# A minibinder against a Nitrospirota gamma-butyrobetaine hydroxylase-like domain

A tyrosine on a strand marks this site, with valines nearby and polar, partly acidic loops alongside. The target is a gamma-butyrobetaine hydroxylase-like N-terminal domain-containing protein from Nitrospirota, and the binder is a helical minibinder of 93 residues.

Target sequence: MKPVPKEVMPHGGNSVRILWQDEHESIYTNVYLRESCQCAECIHEWTGEKLIPPGKISPDVRPISVTSVGNYAVSIHFSDGHQTGVYSFDLLRKICPCSLCQAA

Starting design: GELARLRAEYARRAKEIAEKYSDEELREMAIENIVDSEGMRKYMSDSQREDAKRDSRAFLRNLLRIARENGVSAADAMEAYIQFVFEIILPRQ

Modelled complex:
Amino acid sequence: MKPVPKEVMPHGGNSVRILWQDEHESIYTNVYLRESCQCAECIHEWTGEKLIPPGKISPDVRPISVTSVGNYAVSIHFSDGHQTGVYSFDLLRKICPCSLCQAA
Amino acid sequence: GELARLRAEYARRAKEIAEKYSDEELREMAIENIVDSEGMRKYMSDSQREDAKRDSRAFLRNLLRIARENGVSAADAMEAYIQFVFEIILPRQ
């Protein structure tokens, strides 16, 4: 079954909270979300290799906007000027940092 | 106004392009026919247009892959690209 969010909202000043339709809750730090971006500036087009060095992303980065893309993804635009991130709901659920999701 | 009519025209154009071209070709055809088009020249400086082309390549590659993985046609996915162009790339409306 495809994961579907019910709510996407800021959390704690440094994080984003997603409440899923199955009532699961995911909390991602802003930096973690920014580091997880899969666009061609962040992930090498041919090899899949991460292009942003560890530590280059500001710890103060935050989403400026989150916009729906169809019924399957969100586009996130960050305060560091990074505007090209599209995050599928499948990706967001897979990278949920909670112990239950990481143990799966 | 004029920009709203342009957005509607480009939404139709993007959909038509997506119906004609493969995902490999679509990225460059969308750039050529939308952000690098004659009708966009008065809305972006040369510098803004080059940034728009780079951002479009990055956005579209991931958008089209995700759409395919979710069973969404490239034509339907282009709605998100037009939204990106007019609400993110163009600085003021």

All structures and binding outcomes here come from computation, not experiment.

The target's Tyr72 meets binder residues Ile66, Asn70 and Val72. Binder helix 4 also runs past target Cys39, Thr84 and Val86, while helix 5 lies against target Val69, His77 and Gln83. Each step mutates the current lead, initially the starting design, and is compared with it.

## Helix 4 and the adjoining loop

Step 1. Predicted binding by the Arg65Asn and Val72Tyr variant trails far behind that of the current lead. Binder Arg65 only grazes target Gln38, while binder Val72 rests against the target's Tyr72. The variant has no reliable bound model. A large ring may crowd the target tyrosine, but the two mutations cannot be separated.

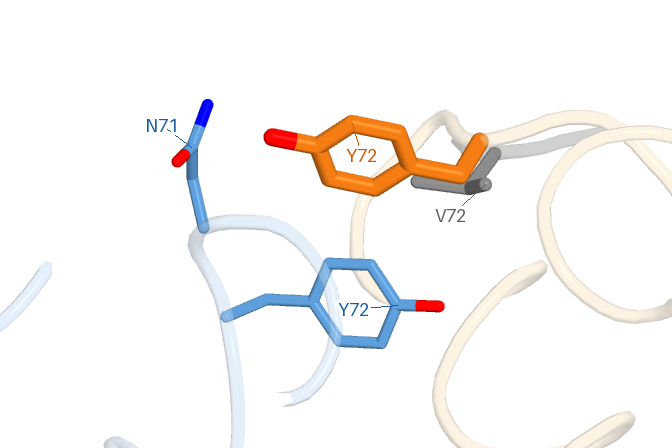
Binder Val72Tyr, with the old side chain in gray, the new one in orange, and target Asn71 and Tyr72 in blue. In every panel, a dashed line is a polar contact in that particular model; only those that persist from model to model count as bonds in the text.

Step 2. Ala58Arg with Val72Trp: predicted to be a far poorer binder than the current lead. Binder Ala58 fits against target Cys39, Glu41 and Thr84. Arginine could in principle pair with the glutamate, yet no convincing complex emerges. Both mutations add considerable bulk, and either could be responsible.

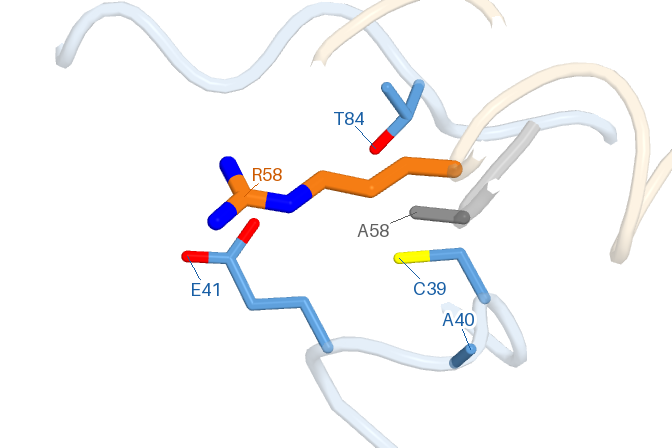
Binder Ala58Arg beside target Cys39, Ala40, Glu41 and Thr84.

Step 3. In the Asn62Leu variant, the modelled interaction with the target is greatly weakened. Binder Asn62 touches target Gln38 and Cys39 and hydrogen-bonds to the backbone of Val86. Leucine cannot make that bond, which may matter in this particular sequence, although the variant's placement is too uncertain to confirm it.

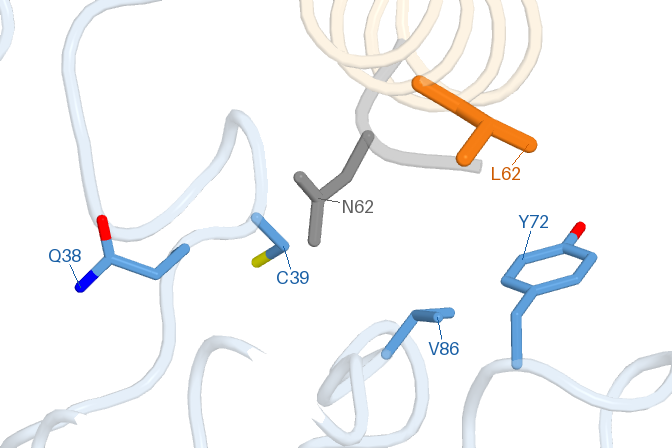
Binder Asn62Leu among target Gln38, Cys39, Tyr72 and Val86.

Step 4. Consider Ile66Leu, which is predicted to worsen binding. Both side chains reach target Tyr72, Val86 and Ser88, but binder Asn62 loses its contact with target Cys39. Moving the side chain's branch point may alter how helix 4 settles on the surface.

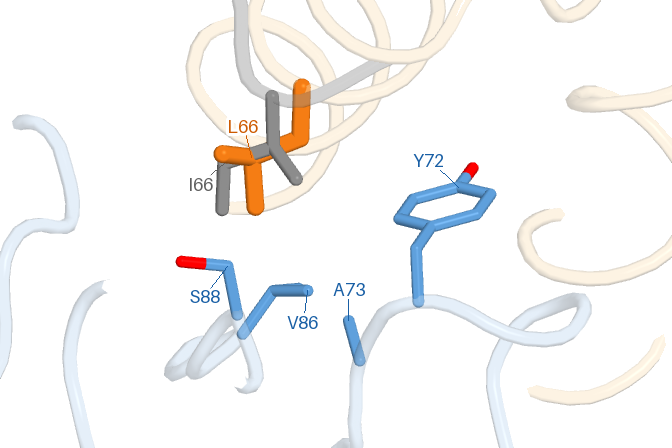
Binder Ile66Leu with target Tyr72, Ala73, Val86 and Ser88.

Step 5. Introduced together, Ile66Val and Asn70Gln are about neutral for computed binding. The smaller valine keeps target Tyr72 and Val86 but loses Ser88, while glutamine stays on Tyr72 and adds hydrogen bonds to target Lys2 and Asp90. Elsewhere, binder Asn62 moves its hydrogen bond to the backbone of target Thr84, and binder Arg27 loses its salt bridge with target Glu45. Gains and losses may cancel, and neither mutation is kept.

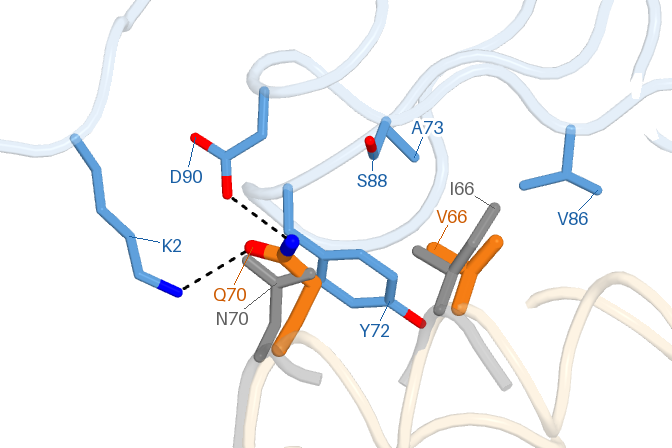
Binder Ile66Val and Asn70Gln with target Lys2, Tyr72, Val86, Ser88 and Asp90.

Step 6. Engagement of the target by the Leu63Gln variant wanes sharply in the prediction. Binder Leu63 makes only glancing contact with target Val69 and Tyr72, yet with glutamine the binder cannot be placed confidently. The leucine may support the binder's own hydrophobic packing. The starting design remains the current lead.

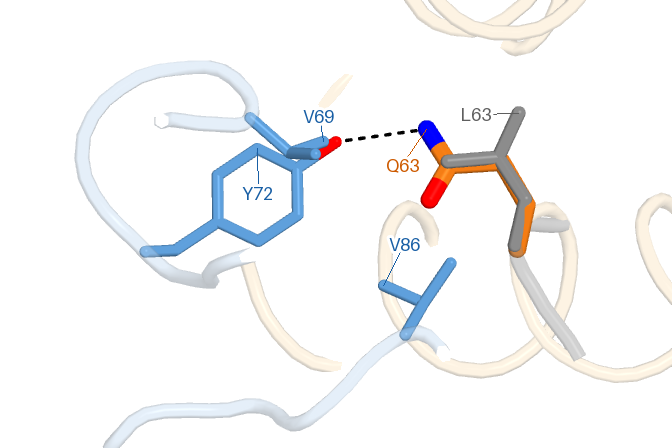
Binder Leu63Gln near target Val69, Tyr72 and Val86.

## Helix 5 and the target's Gln83

Step 7. Predicted binding by the Ile89Leu variant surpasses that of the current lead. Binder Ile89 has no consistent target contact, and leucine merely brushes target Gln83, so the contacts do little to explain the gain. Leu89 is carried forward.

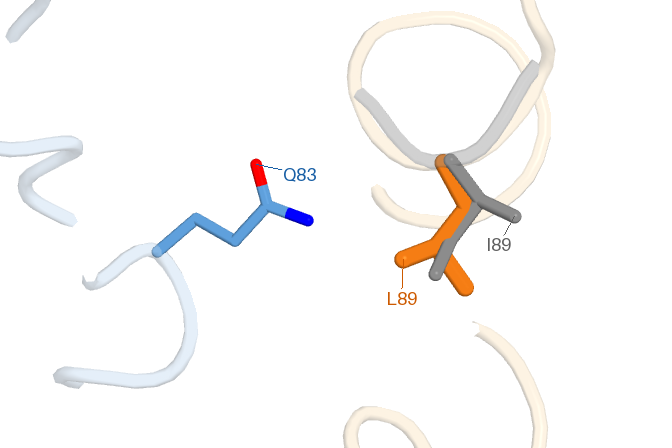
Binder Ile89Leu near target Gln83.

Step 8. Phe84Ala: expected to give a poorer binder than the current lead. The ring of binder Phe84 lies against target Gln83, whereas alanine makes no lasting contact. Binder Leu89 now leans on that glutamine, apparently without making up for the lost aromatic surface. Phe84 stays.

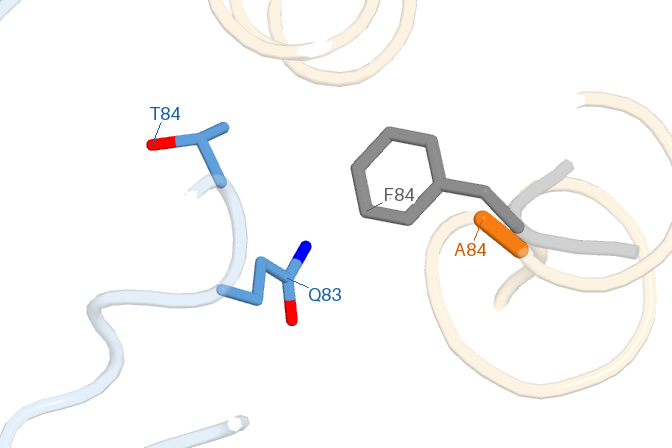
Binder Phe84Ala beside target Gln83 and Thr84.

## The contact face of helix 4

Step 9. In the Asn70Glu variant, the computed interaction is preserved. In the current lead, binder Asn70 touches target Tyr72 and hydrogen-bonds to Lys2. Glutamate keeps the ring contact and forms a salt bridge with the lysine, but also sits close to target Asp90. Repulsion between the acids plausibly offsets the attraction, and Asn70 stays.

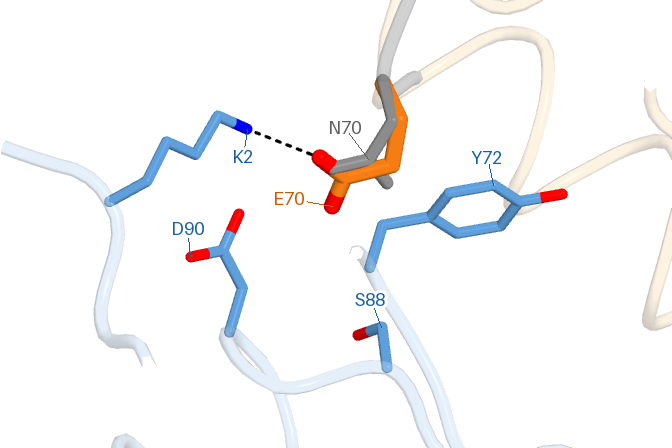
Binder Asn70Glu with target Lys2, Tyr72, Ser88 and Asp90.

Step 10. Consider Ala58Ile, which improves modelled binding. Isoleucine meets the same target residues as alanine, Cys39, Glu41 and Thr84, and probably fills the space more fully. Binder Asn62 gains packing against target Val86, and binder Gln83 a hydrogen bond to the backbone of target Ser68. Binder Asp55 is no longer near the like charge of target Glu41, although binder Arg27 loses its salt bridge. Ile58 joins the current lead.

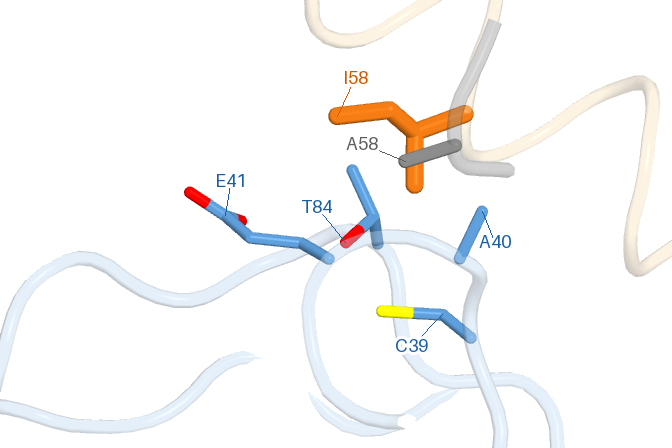
Binder Ala58Ile beside target Cys39, Ala40, Glu41 and Thr84.

Step 11. Introduced into this binder, Asn62Leu with Phe84Leu is a setback for predicted binding. Leu62 contacts target Cys39 and Val86, just as the asparagine now does. On helix 5, Leu84 meets target Val69 in place of target Gln83. Binder Ala80 loses its contact with that valine, and binder Asn70 comes off target Tyr72. The pair is dropped, and this step alone cannot apportion the loss.

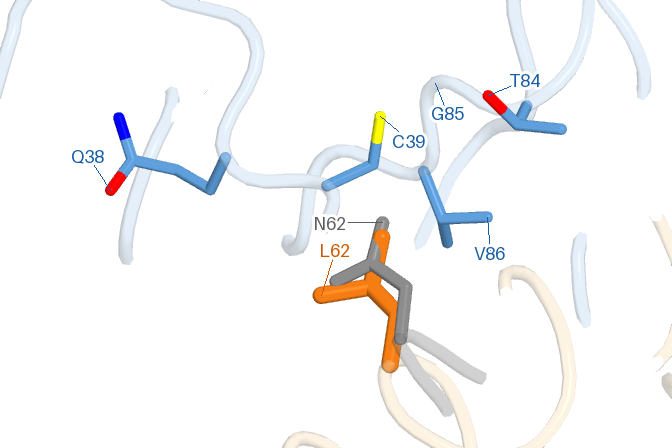
Binder Asn62Leu with target Gln38, Cys39, Thr84, Gly85 and Val86.

Step 12. Modelled engagement by the Leu63Pro variant falls steeply. The light contacts of binder Leu63 with target Val69 and Tyr72 give way to a complex too uncertain to interpret. Proline lacks a backbone amide hydrogen and probably disrupts helix 4. Since glutamine also fares badly here, a structural role for the leucine seems likely.

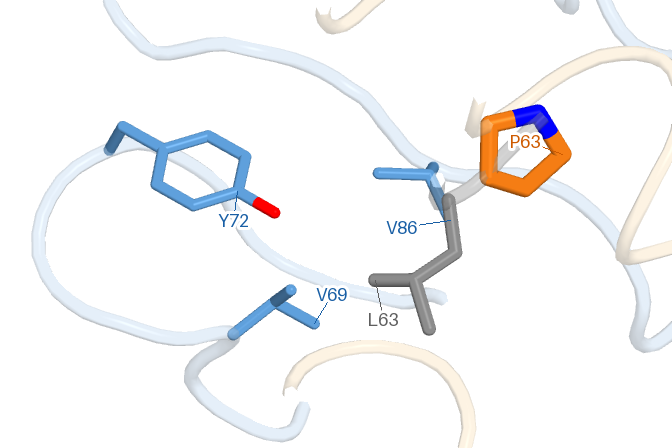
Binder Leu63Pro near target Val69, Tyr72 and Val86.

## Helix 5 along the target strand

Step 13. Predicted binding by the Gln83Ser variant resembles that of the current lead. The binder's Gln83 rests on target Thr67 and hydrogen-bonds to the backbone of target Ser68, and the shorter serine holds neither contact. That bond may be worth little more than the bonds to water it replaces. The glutamine is retained.

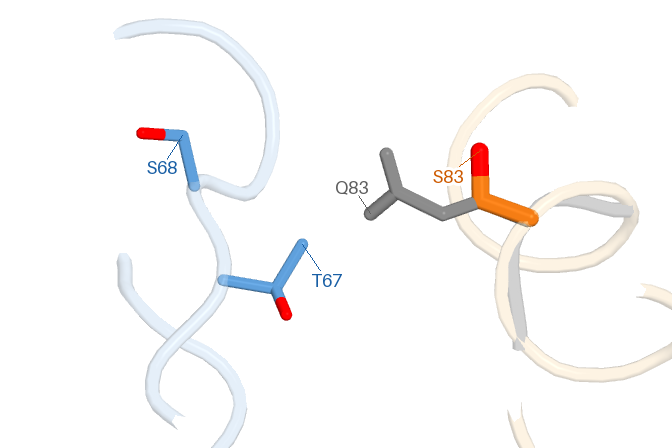
Binder Gln83Ser beside target Thr67 and Ser68.

## The patch between target Cys39 and Val86, and the periphery

Step 14. Asn62Leu on its own: predicted to give a better binder than the current lead. Leucine keeps the asparagine's contacts with target Cys39 and Val86, adds Gln38, and is carried forward.

The background differs from step 3 by Ile58 and Leu89, and here Asn62 already lacks its hydrogen bond to the target backbone. Leucine may therefore add nonpolar packing without sacrificing a polar anchor. Ile58, one helical turn away, is the likelier influence, though no variant isolates it. The comparison also points to Phe84Leu as the liability in step 11.

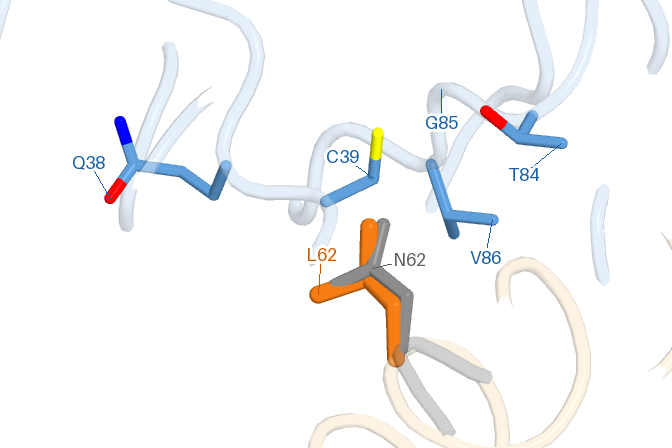
Binder Asn62Leu among target Gln38, Cys39, Thr84, Gly85 and Val86.

Step 15. In the Asp23Gly and Ile88Asn variant, the computed interaction is strengthened. Binder position 23, in a loop, has no stable target contact before or after. On helix 5, Ile88 sits against target His77 and Gln83, which asparagine only skims. The contacts do not explain the gain, and neither mutation can be credited alone. Both are kept.

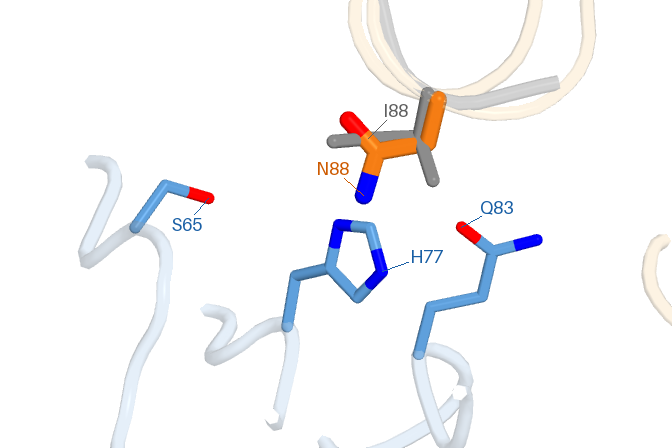
Binder Ile88Asn near target Ser65, His77 and Gln83.

Step 16. Consider Asn33Gln, which leaves predicted binding about where it is. Neither amide makes a persistent target contact from this position on binder helix 2, so an extra methylene presumably has little to affect. Asn33 stays.

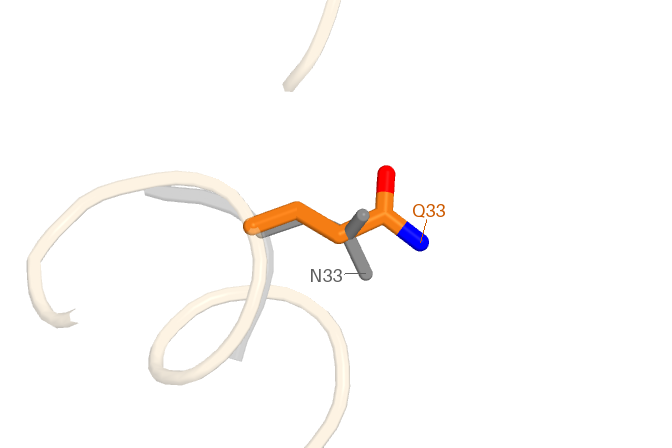
Binder Asn33Gln, with no target residue close enough to be drawn.

Step 17. Introduced into the current lead, Leu62Ile is a roughly neutral change for modelled binding. Binder Leu62 now contacts target Gln38, Cys39, Gly85 and Val86, and isoleucine retains all but Gly85. In this background the patch seems to accept either branched shape. Leu62 stays.

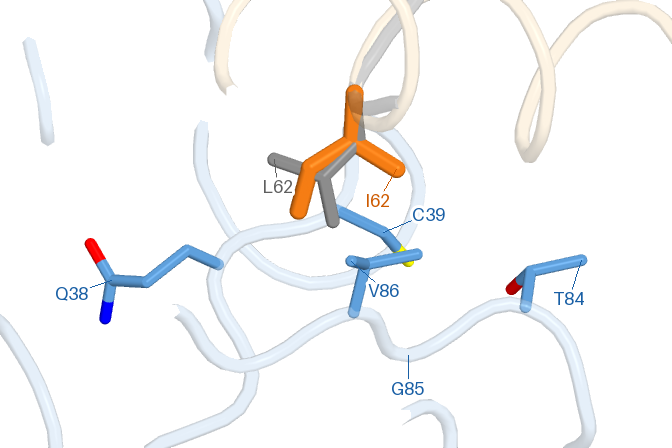
Binder Leu62Ile among target Gln38, Cys39, Thr84, Gly85 and Val86.

## The whole interface

The highest-ranked design is the step 15 variant, carrying Asp23Gly, Ala58Ile, Asn62Leu, Ile88Asn and Ile89Leu. Its predicted binding is far better than that of the start, and its interface is modelled with confidence.

Final design: GELARLRAEYARRAKEIAEKYSGEELREMAIENIVDSEGMRKYMSDSQREDAKRDSRIFLRLLLRIARENGVSAADAMEAYIQFVFENLLPRQ

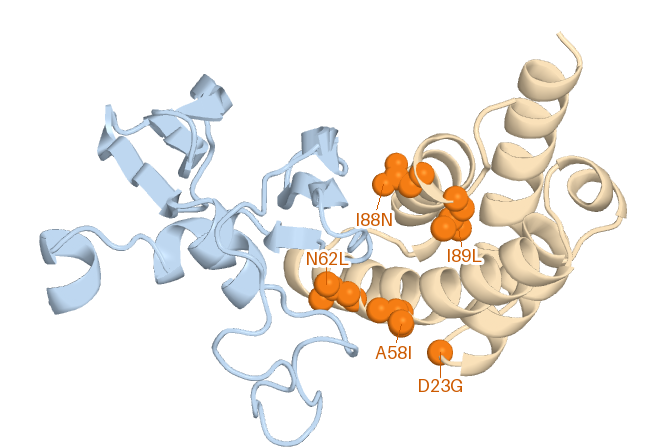
The final complex, with the target in pale blue, the binder in pale orange, and side chains that differ from the start as orange spheres.

The predictions favor a hydrophobic face on binder helix 4, where Ile58, Phe59, Leu62 and Ile66 cover target Cys39, Thr84, Val86 and Tyr72. Position 58 does better with isoleucine than alanine, and position 62 suits leucine or isoleucine once Ile58 and Leu89 are present. Binder Asn70 and Val72 complete the packing around the target tyrosine. On helix 5, Ala80 meets target Val69, and position 84 does best with its aromatic ring against target Gln83.

Polar contacts border this face. Binder Arg54 and Arg61 pair with target Glu41 and Glu45, and binder Asp55 hydrogen-bonds to target Gln83, though none of these is varied. Position 70 accommodates a polar side chain directed at target Lys2, with no clear benefit from a negative charge.

The predictions disfavor glutamine or proline at binder position 63, leucine at 66, and alanine or leucine at 84. Large aromatics at 72, arginine at 58 and asparagine at 65 also warrant caution, although they appear only in paired mutations.